# Shaping an antibody against a Methylocystis copper-binding protein

An aspartate on a glycine-rich loop marks this site on the target, a copper-binding protein from Methylocystis. The binder is an antibody Fv. All structures and binding outcomes here are computed predictions, not assay results.

Target sequence: MKTYRRRQMTASIALAVGLAAGAVARDKERPVGEAEGVIRGVDAQEHKLMITHGPISGGIDMPAMTMAFQVAPSVDLSSLEKGQSVKFTVTRDDKGRYVVTAISRQK

Starting binder: VH: EVQLVESGGGLVQPGGSLRLSCAASGFTFSSNGMHWVRQATGKGLEWVSGINSYGDTFYPDSVKGRFTISRENAKNSLYLQMNSLRAGDTAVYYCARNRLMKRGGEIGFDVWGQGTTVTVSS VL: DIQMTQSPSTLSASVGDRVTITCRASQSISKYLAWYQQKPGKAPKLLIYKASTLYSGVPSRFSGSGSGTEFTLTISSLQPDDFATYYCKQASSLYTFGQGTKVEIK

Backbone model:
Amino acid sequence: MKTYRRRQMTASIALAVGLAAGAVARDKERPVGEAEGVIRGVDAQEHKLMITHGPISGGIDMPAMTMAFQVAPSVDLSSLEKGQSVKFTVTRDDKGRYVVTAISRQK
Amino acid sequence: EVQLVESGGGLVQPGGSLRLSCAASGFTFSSNGMHWVRQATGKGLEWVSGINSYGDTFYPDSVKGRFTISRENAKNSLYLQMNSLRAGDTAVYYCARNRLMKRGGEIGFDVWGQGTTVTVSS
Amino acid sequence: DIQMTQSPSTLSASVGDRVTITCRASQSISKYLAWYQQKPGKAPKLLIYKASTLYSGVPSRFSGSGSGTEFTLTISSLQPDDFATYYCKQASSLYTFGQGTKVEIK
């Protein structure tokens, strides 16, 4: 039986400044998942996407559904349209929100 | 061995409340999504609630607002609070574990309890 | 919500028969379909997930196929242990079970 592997959640960005030995400080490890879906809405004011998505793989325990995602500031919403098929990367932030950190169109 | 055991079923009047429990053993409970599925006598299976490993909860419209799923990871326990019960809620209630693969996503409800019976009757 | 319709509702068969059960979804669910077996008084058991992948310990006489809206469960040679009710379940938008197919002894 395969068991689901848990990603480490203990690294902190605050350690990056204090690590003089050349090691990069580890952020608190957050689970990262991948999914495919169809954009149902783009909310530029709230910086959110409504996506009907398939099962999320990797470290995110979330069933397939239609839901709103927060979108990382680095992701450009202006190129995304309702009805578009996408593949995206998602994480869960410290406030329990699901955040799209990368997204690309699929043909 | 991996096991789920439900309890808390019983007879209740319409409009009443009941709290079901499910005790888990033999696996890392806190890392798995958990679900309740019911079955009325002579009828099919109906999914009625889910909770993921983070505590997010999911419901179909038929029970939304009346049922509340919850978990206590320290006690390896899953719960279903059922309020405003109706004759149509009469069923055997199963708890089930949802199994995920590291890649490729969900396997499905691979471990089930024996069920606990809820009867809503005036 | 996605509706799942199974056919037939009841099927009579003999040991050794090839049995095929169909499940139809009201909209595409890709391959996110599982099959469960249930015997009277018992909890369901997972047989197949992702339409065609056998779950651990399930005999190879069980197979699944399909994608989109139409799916089949096949038992290549029915055994006495296979008289049971079978349910499909979609996992494309939360979860919906089909109404079940009872396989009875002829």
């Amino acid at each position: 039986m395969k068991t689901y592997r848990r990603r480490q959640m203990t690294a902190s960005i605050a350690l990056a400044v204090g690590l003089a030995a050349g090691a990069v400080a580890r952020d608190k490890e957050r689970p990262v998942g991948e999914a495919e879906g169809v954009i149902r809405g783009v909310d530029a004011q709230e910086h959110k996407l409504m996506i009907t998505h398939g099962p999320i793989s990797g470290g995110i325990d979330m069933p397939a559904m239609t839901m709103a995602f927060q979108v990382a500031p680095s992701v450009d919403l202006s190129s995304l349209e309702k009805g578009q098929s996408v593949k995206f990367t998602v994480t869960r932030d410290d406030k329990g929100r699901y955040v799209v950190t990368a997204i690309s169109r699929q043909k | 061995e991996v096991q789920l055991v439900e309890s808390g079923g019983g007879l209740v009047q319409p409009g009443g409340s009941l709290r079901l429990s499910c005790a888990a053993s033999g696996f890392t409970f806190s890392s798995n999504g958990m679900h309740w599925v019911r079955q009325a006598t002579g009828k099919g299976l109906e999914w009625v609630s889910g909770i993921n490993s983070y505590g997010d909860t999911f419901y179909p419209d038929s029970v939304k607002g009346r049922f509340t799923i919850s978990r206590e990871n320290a006690k390896n326990s899953l719960y279903l609070q059922m309020n405003s019960l109706r004759a149509g809620d009469t069923a055997v209630y199963y708890c089930a574990r949802n199994r995920l693969m590291k890649r490729g996503g969900e396997i499905g409800f691979d471990v089930w309890g024996q069920g606990t019976t809820v009867t809503v009757s005036s | 919500d996605i509706q799942m319709t199974q056919s037939p509702s009841t099927l009579s068969a003999s040991v050794g028969d090839r049995v095929t059960i169909t499940c139809r979804a009201s909209q595409s669910i890709s391959k996110y379909l599982a099959w469960y077996q249930q015997k009277p008084g018992k909890a369901p058991k997972l047989l197949i997930y992702k339409a065609s992948t056998l779950y651990s310990g399930v005999p190879s006489r069980f197979s699944g196929s399909g994608s989109g809206t139409e799916f089949t469960l096949t038992i290549s040679s029915l055994q006495p242990d296979d008289f049971a009710t079978y349910y499909c379940k979609q996992a494309s938008s939360l979860y919906t079970f089909g109404q079940g197919t009872k396989v009875e002894i002829k």

Binder residues carry H: (heavy chain) or L: (light chain) and are numbered sequentially along each chain; target residues have no prefix. Initially, H:Gly33, H:Asn52 and H:Ser53 hydrogen-bond to that aspartate, Asp61, while H:Phe58, L:Leu94 and L:Tyr95 surround Pro63. Each variant is made from and compared with the parent, the best design so far.

## Variant 1

Do H:Arg99Gln and L:Ser92Gly make the binder less sticky? No, it is predicted to be much stickier, and becomes the parent. Neither site's contacts explain this: H:Gln99 has no steady partner, and L:Gly92 only grazes the target, as serine did. Elsewhere, H:Tyr54 reaches Ile60, and H:Leu100 and H:Gly105 engage Ser57, suggesting an indirect effect.

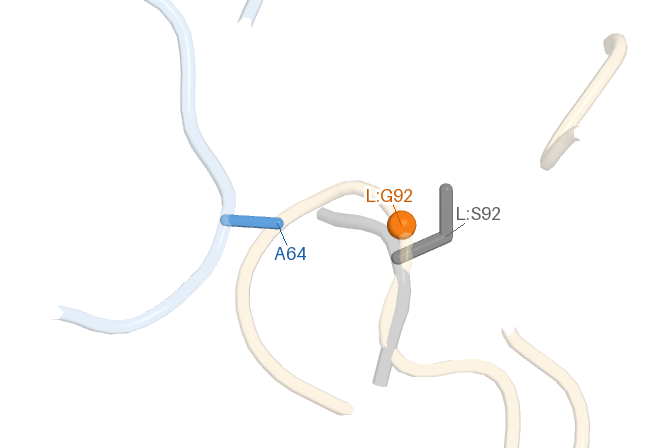
L:Ser92Gly beside Ala64, with old side chains gray, new ones orange and target residues blue. Dashes in these pictures mark polar contacts in a single prediction; the description keeps to bonds found in a majority of the models.

## Variant 2

Is H:Gly104Arg with H:Gly105Ser worth synthesizing for tighter binding? No, predicted binding is far worse. The backbone hydrogen bond from H:Gly105 to Ser57 disappears, as does the salt bridge from H:Asp56 to Arg92. This binder loop may need glycine's flexibility.

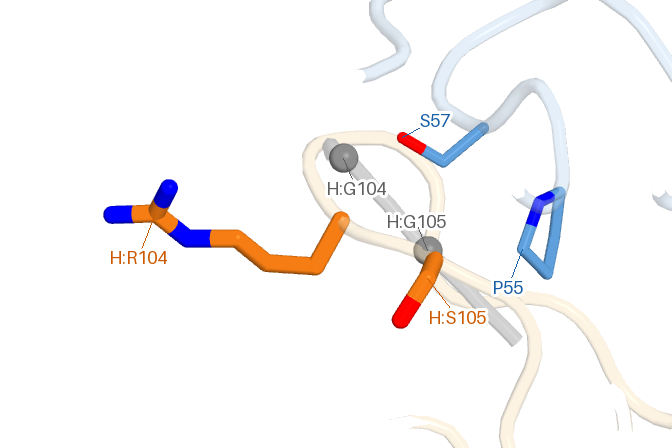
H:Gly104Arg and H:Gly105Ser near Pro55 and Ser57, with the parent overlaid on the new pose.

## Variant 3

If we make H:Tyr54Phe, H:Thr57Ile and H:Leu100Pro, do we lose affinity? No, predicted affinity rises, and all three are carried forward. H:Phe54 gives up tyrosine's hydrogen bond to Gly59 but adds nonpolar Pro31 to its contacts with Ile60 and Arg92. H:Pro100 loses leucine's contacts, while in the shifted pose H:Met101 and H:Lys102 bond backbone to backbone with Gly58. No single mutation can take the credit.

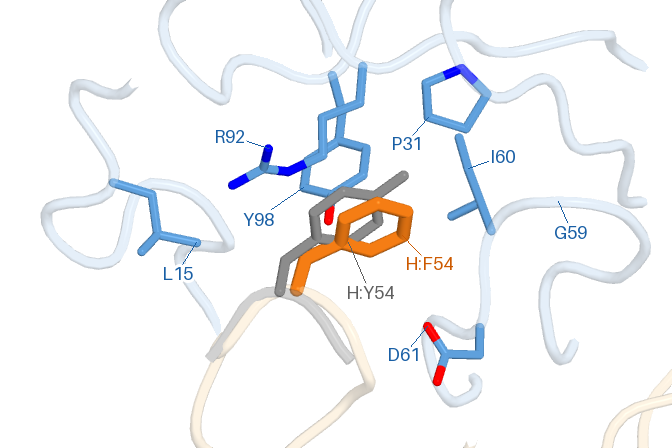
H:Tyr54Phe near Pro31, Ile60 and Arg92, with the parent overlaid on the new pose.

## Variant 4

Tighter or looser after H:Ile57Val and H:Arg103Ile? Much looser, by prediction. Isoleucine still touches Glu34 but cannot form arginine's salt bridge, and H:Ser53 loses its hydrogen bonds to Asp61 as the binder shifts. Neither H:Ile57 nor its replacement makes steady contact.

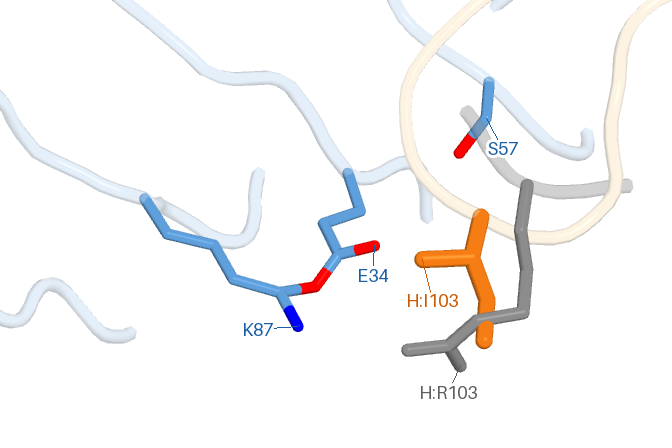
H:Arg103Ile near Glu34, Ser57 and Lys87.

## Variant 5

Are H:Phe54Ser, H:Phe58Met and H:Tyr59Glu an upgrade or a downgrade? A large predicted downgrade, with no reliable placement on the target. In the parent, H:Phe54 rests against Pro31 and Ile60, and H:Phe58 against Met62, Pro63 and Met65. Removing both rings probably weakens this hydrophobic packing.

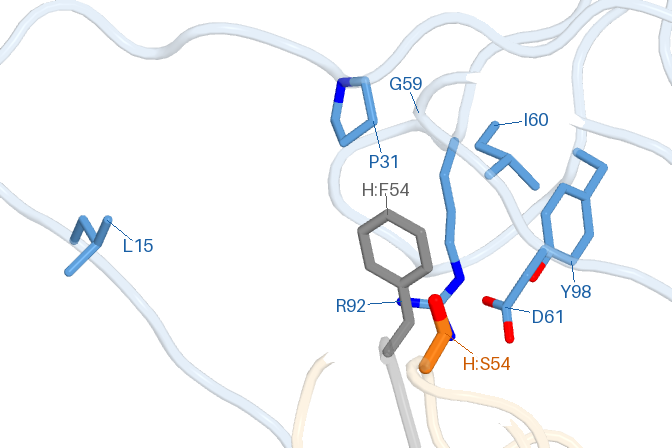
H:Phe54Ser near Pro31, Ile60 and Arg92.

## Variant 6

Is the binder less sticky with H:Arg103Val and H:Gly105Asp? Yes, much less in the prediction, and its position is uncertain. Valine cannot pair with Glu34 as arginine does, and aspartate may fit poorly where glycine skims the target loop.

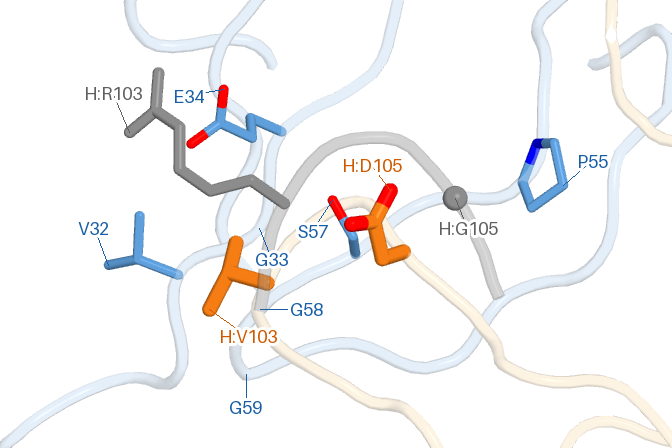
H:Arg103Val and H:Gly105Asp overlaid on the parent's pose, near Glu34, Pro55 and Ser57.

## Variant 7

Would H:Asp56Val with H:Tyr59Gln be worth making? No, it is expected to bind far worse, and no convincing complex emerges. H:Asp56 lies against Met62 and hydrogen-bonds to Tyr98, a bond valine's side chain cannot make. H:Tyr59 has no steady contact but could matter indirectly.

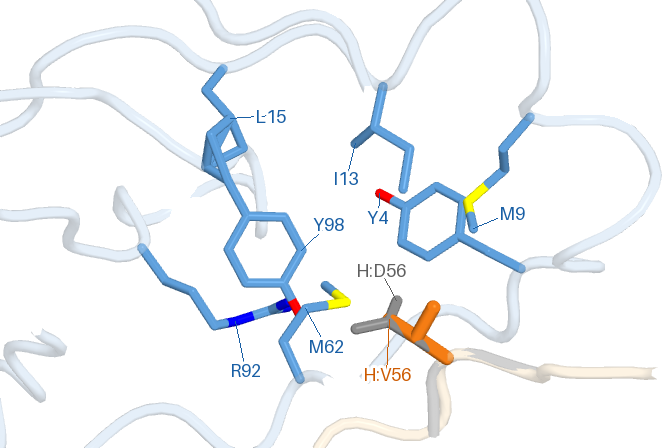
H:Asp56Val near Met62, Arg92 and Tyr98.

## Variant 8

Do H:Gly55Asp, H:Phe58Tyr and L:Gly92Ala cost affinity? Yes, predicted affinity falls sharply, leaving no trustworthy structure to inspect. A hydroxyl may suit the nonpolar patch around Pro63 poorly, and replacing either glycine could strain a binder loop.

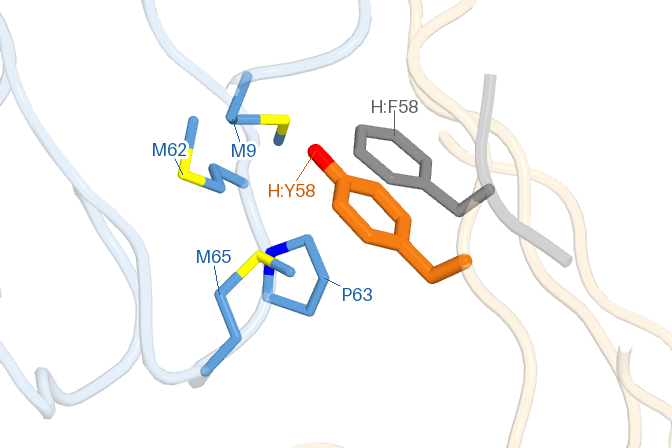
H:Phe58Tyr near Met62, Pro63 and Met65.

## Variant 9

Does binding tighten or loosen with H:Asn52Asp, L:Ser93Glu and L:Tyr95Asn? It is predicted to loosen greatly, with the pose unresolved. H:Asn52 sits against Asp61, so a negative charge there probably causes repulsion. The L:Tyr95 ring that covers Pro63 is also gone.

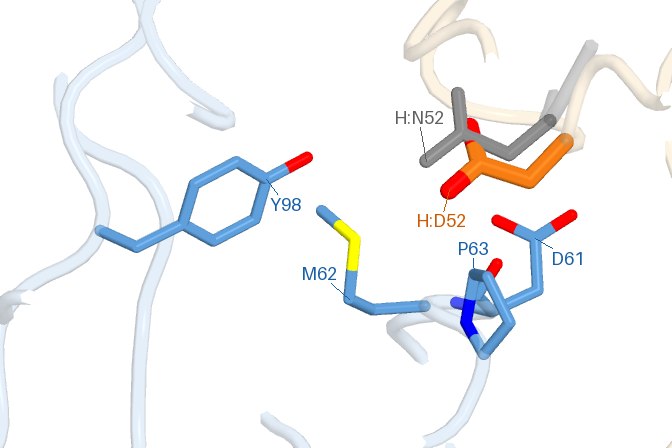
H:Asn52Asp overlaid on the parent's pose, near Asp61 and Tyr98.

## Variant 10

Upgrade or downgrade with H:Phe54Tyr, H:Asp56Asn and H:Ile57Thr? A steep downgrade in computed binding. H:Tyr54 misses Pro31, and H:Asn56 keeps the bond to Tyr98 but leaves Met62. The binder shifts, and H:Ser53 no longer hydrogen-bonds to Asp61.

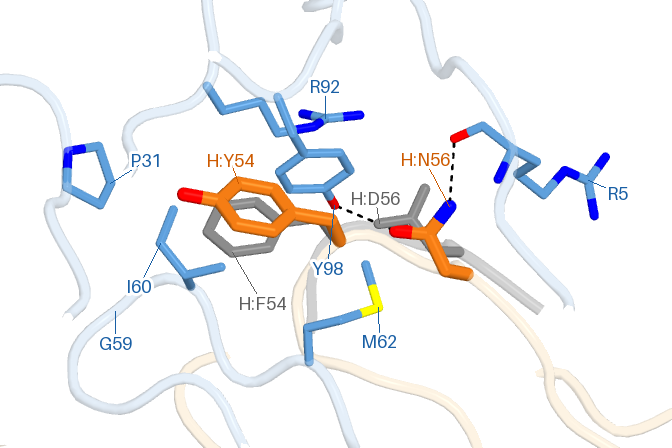
H:Phe54Tyr and H:Asp56Asn near Pro31, Met62 and Tyr98.

## Variant 11

Do H:Asn32Thr, H:Glu106Pro and L:Lys31Arg reduce stickiness? Yes, the predicted drop is large. Proline keeps the contact with Pro55, but L:Arg31 loses lysine's salt bridge to Glu36 despite its matching charge. H:Gly33 and H:Ser53 lose their bonds to Asp61, and a new one from H:His35 apparently cannot compensate.

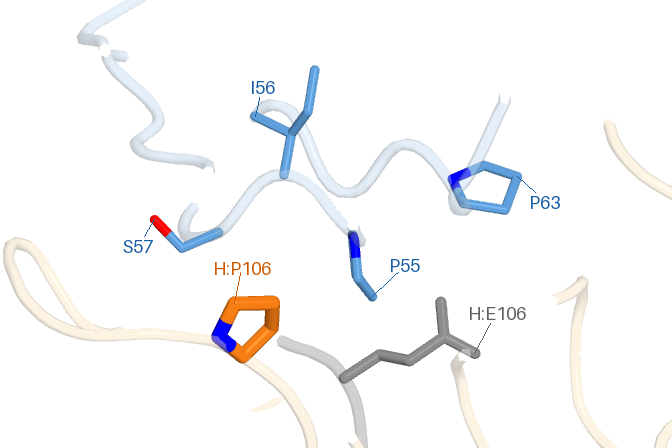
H:Glu106Pro near Pro55, Ile56 and Ser57.

## Variant 12

Should we synthesize H:Arg103Leu with L:Lys31Tyr for tighter binding? No, modelled binding is far weaker, without a dependable pose. The parent's two positive side chains pair with Glu34 and Glu36, and neutral replacements probably forfeit that attraction.

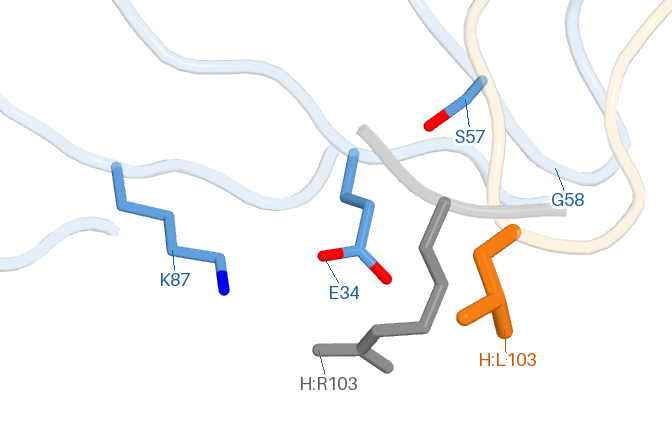
H:Arg103Leu overlaid on the parent's pose, near Glu34 and Lys87.

## Variant 13

If we make H:Ser53Arg, H:Gly55Ser and L:Ser93Arg, do we lose affinity? Yes, predicted affinity falls. H:Arg53 keeps the backbone bond to Asp61 and reaches Gly59, but serine's side-chain bond to Asp61 is lost. The small hydroxyl seems the better match.

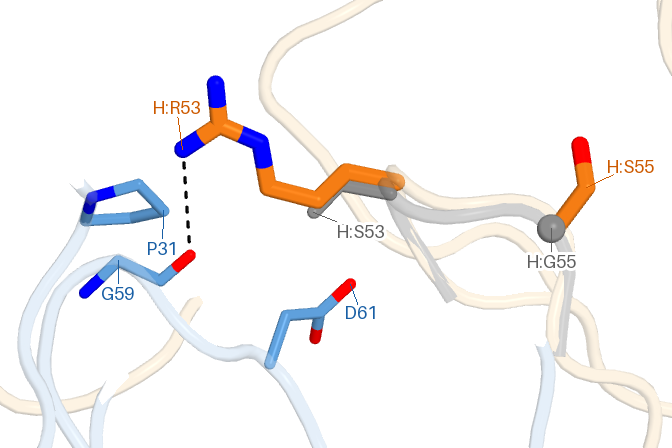
H:Ser53Arg and H:Gly55Ser near Gly59 and Asp61, with the parent overlaid on the new pose.

## Variant 14

Tighter or looser after H:Asp56Ser and H:Met101His? Far looser, the prediction says. H:Ser56 still bonds to Tyr98 but loses Met62, while H:His101 keeps the Gly58 bond and adds one to Ser57. The lost packing may matter, though the contacts hardly explain so large a drop.

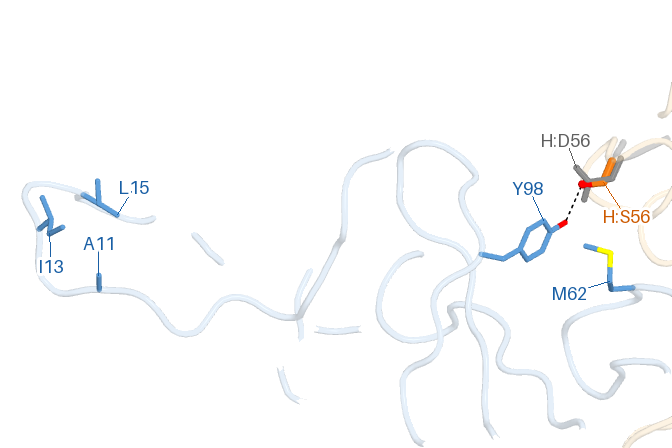
H:Asp56Ser near Met62 and Tyr98.

## Variant 15

Do H:Phe54Leu, H:Arg103Asp and L:Ser30Lys upgrade or downgrade binding? They are a major predicted downgrade. Leucine retains the ring's partners and adds Tyr98, and L:Lys30 only brushes the target. The likelier problem is H:Asp103, which replaces a salt bridge with a like charge near Glu34.

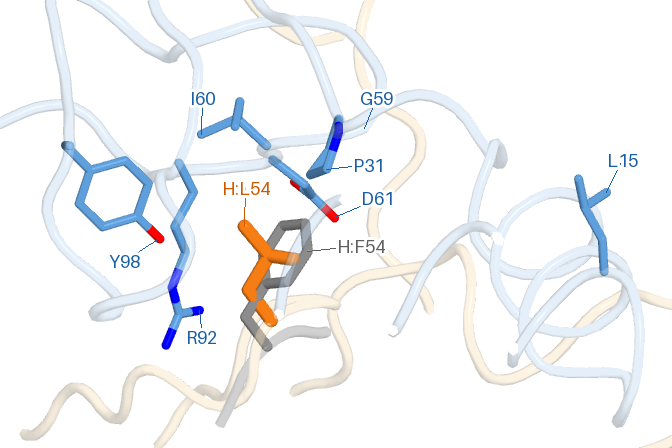
H:Phe54Leu near Pro31, Ile60, Arg92 and Tyr98.

## Variant 16

Does the binder become less sticky with H:Asn98Tyr and H:Met101Ser? No, it is predicted to be stickier, and becomes the parent. H:Tyr98 lies against Asp61, where asparagine made no steady contact, and H:Ser101 preserves the backbone bond to Gly58. The new packing may outweigh losses that include the salt bridge from H:Arg103 to Glu34, although neither mutation is tested alone.

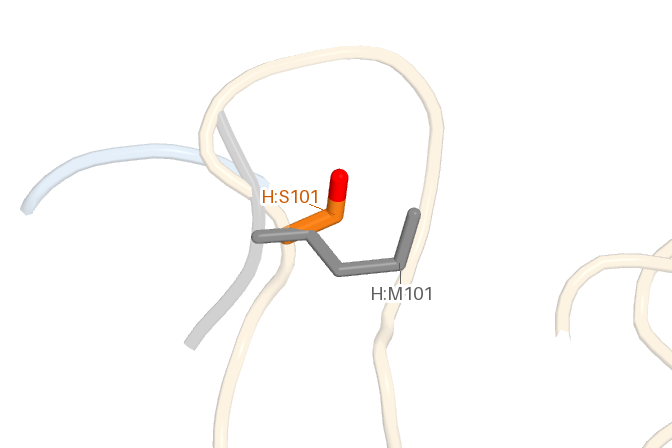
H:Met101Ser, with no target residue near enough to draw.

## Variant 17

Is H:Phe54Leu with H:Ser101Thr worth synthesizing? No, expected binding is much worse. Leucine loses Pro31 this time, threonine trades the Gly58 backbone bond for bonds to Ser57, and H:Asp56 leaves Met62. Extra contacts with Ser57 appear to be a poor exchange.

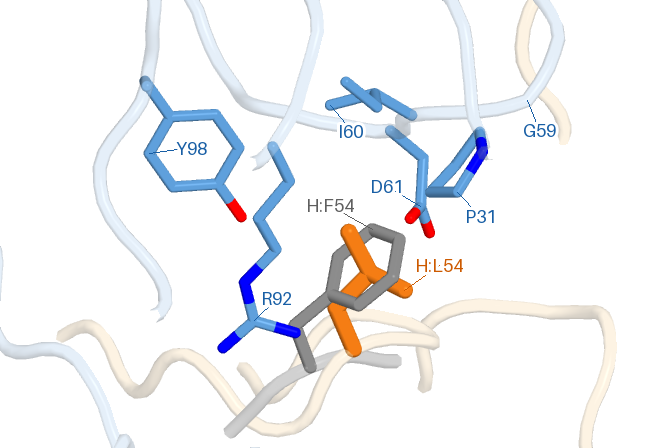
H:Phe54Leu near Pro31, Ile60 and Arg92.

## What this target wants

Variant 16 is the best design overall, predicted to bind far better than the start. It carries H:Tyr54Phe, H:Thr57Ile, H:Asn98Tyr, H:Arg99Gln, H:Leu100Pro, H:Met101Ser and L:Ser92Gly.

Final binder: VH: EVQLVESGGGLVQPGGSLRLSCAASGFTFSSNGMHWVRQATGKGLEWVSGINSFGDIFYPDSVKGRFTISRENAKNSLYLQMNSLRAGDTAVYYCARYQPSKRGGEIGFDVWGQGTTVTVSS VL: DIQMTQSPSTLSASVGDRVTITCRASQSISKYLAWYQQKPGKAPKLLIYKASTLYSGVPSRFSGSGSGTEFTLTISSLQPDDFATYYCKQAGSLYTFGQGTKVEIK

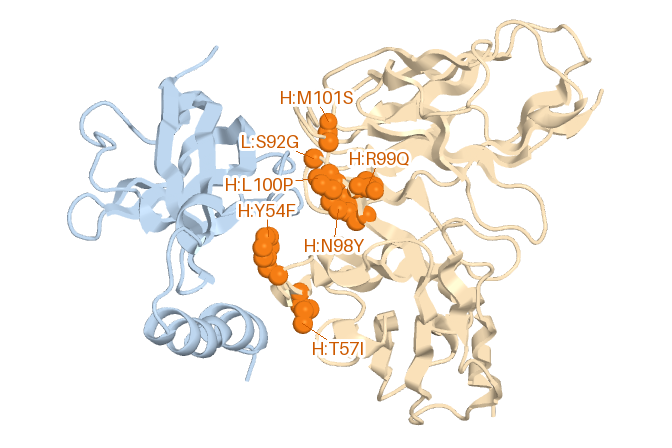
The final complex, with the target pale blue, the binder pale orange and side chains changed from the start as orange spheres.

Every variant combines mutations, so preferences at single positions are inferences. The predictions favor enclosing Asp61 with uncharged residues: hydrogen bonds from H:Gly33 and H:Ser53, and packing from H:Asn52, H:Tyr98 and H:Pro100. They favor hydrophobic cover on either side, with H:Phe54 against Pro31 and Ile60, and H:Phe58, L:Leu94 and L:Tyr95 around Pro63. They also favor keeping H:Asp56 against Met62 and Tyr98, and the backbone of H:Ser101 bonded to Gly58.

The predictions argue against placing negative charge near Asp61 or Glu34, removing the interface's aromatic rings, or replacing loop glycines. Every variant lacking H:Arg103 or L:Lys31 also fares poorly, so these are best retained, even though the final design does without the Glu34 salt bridge.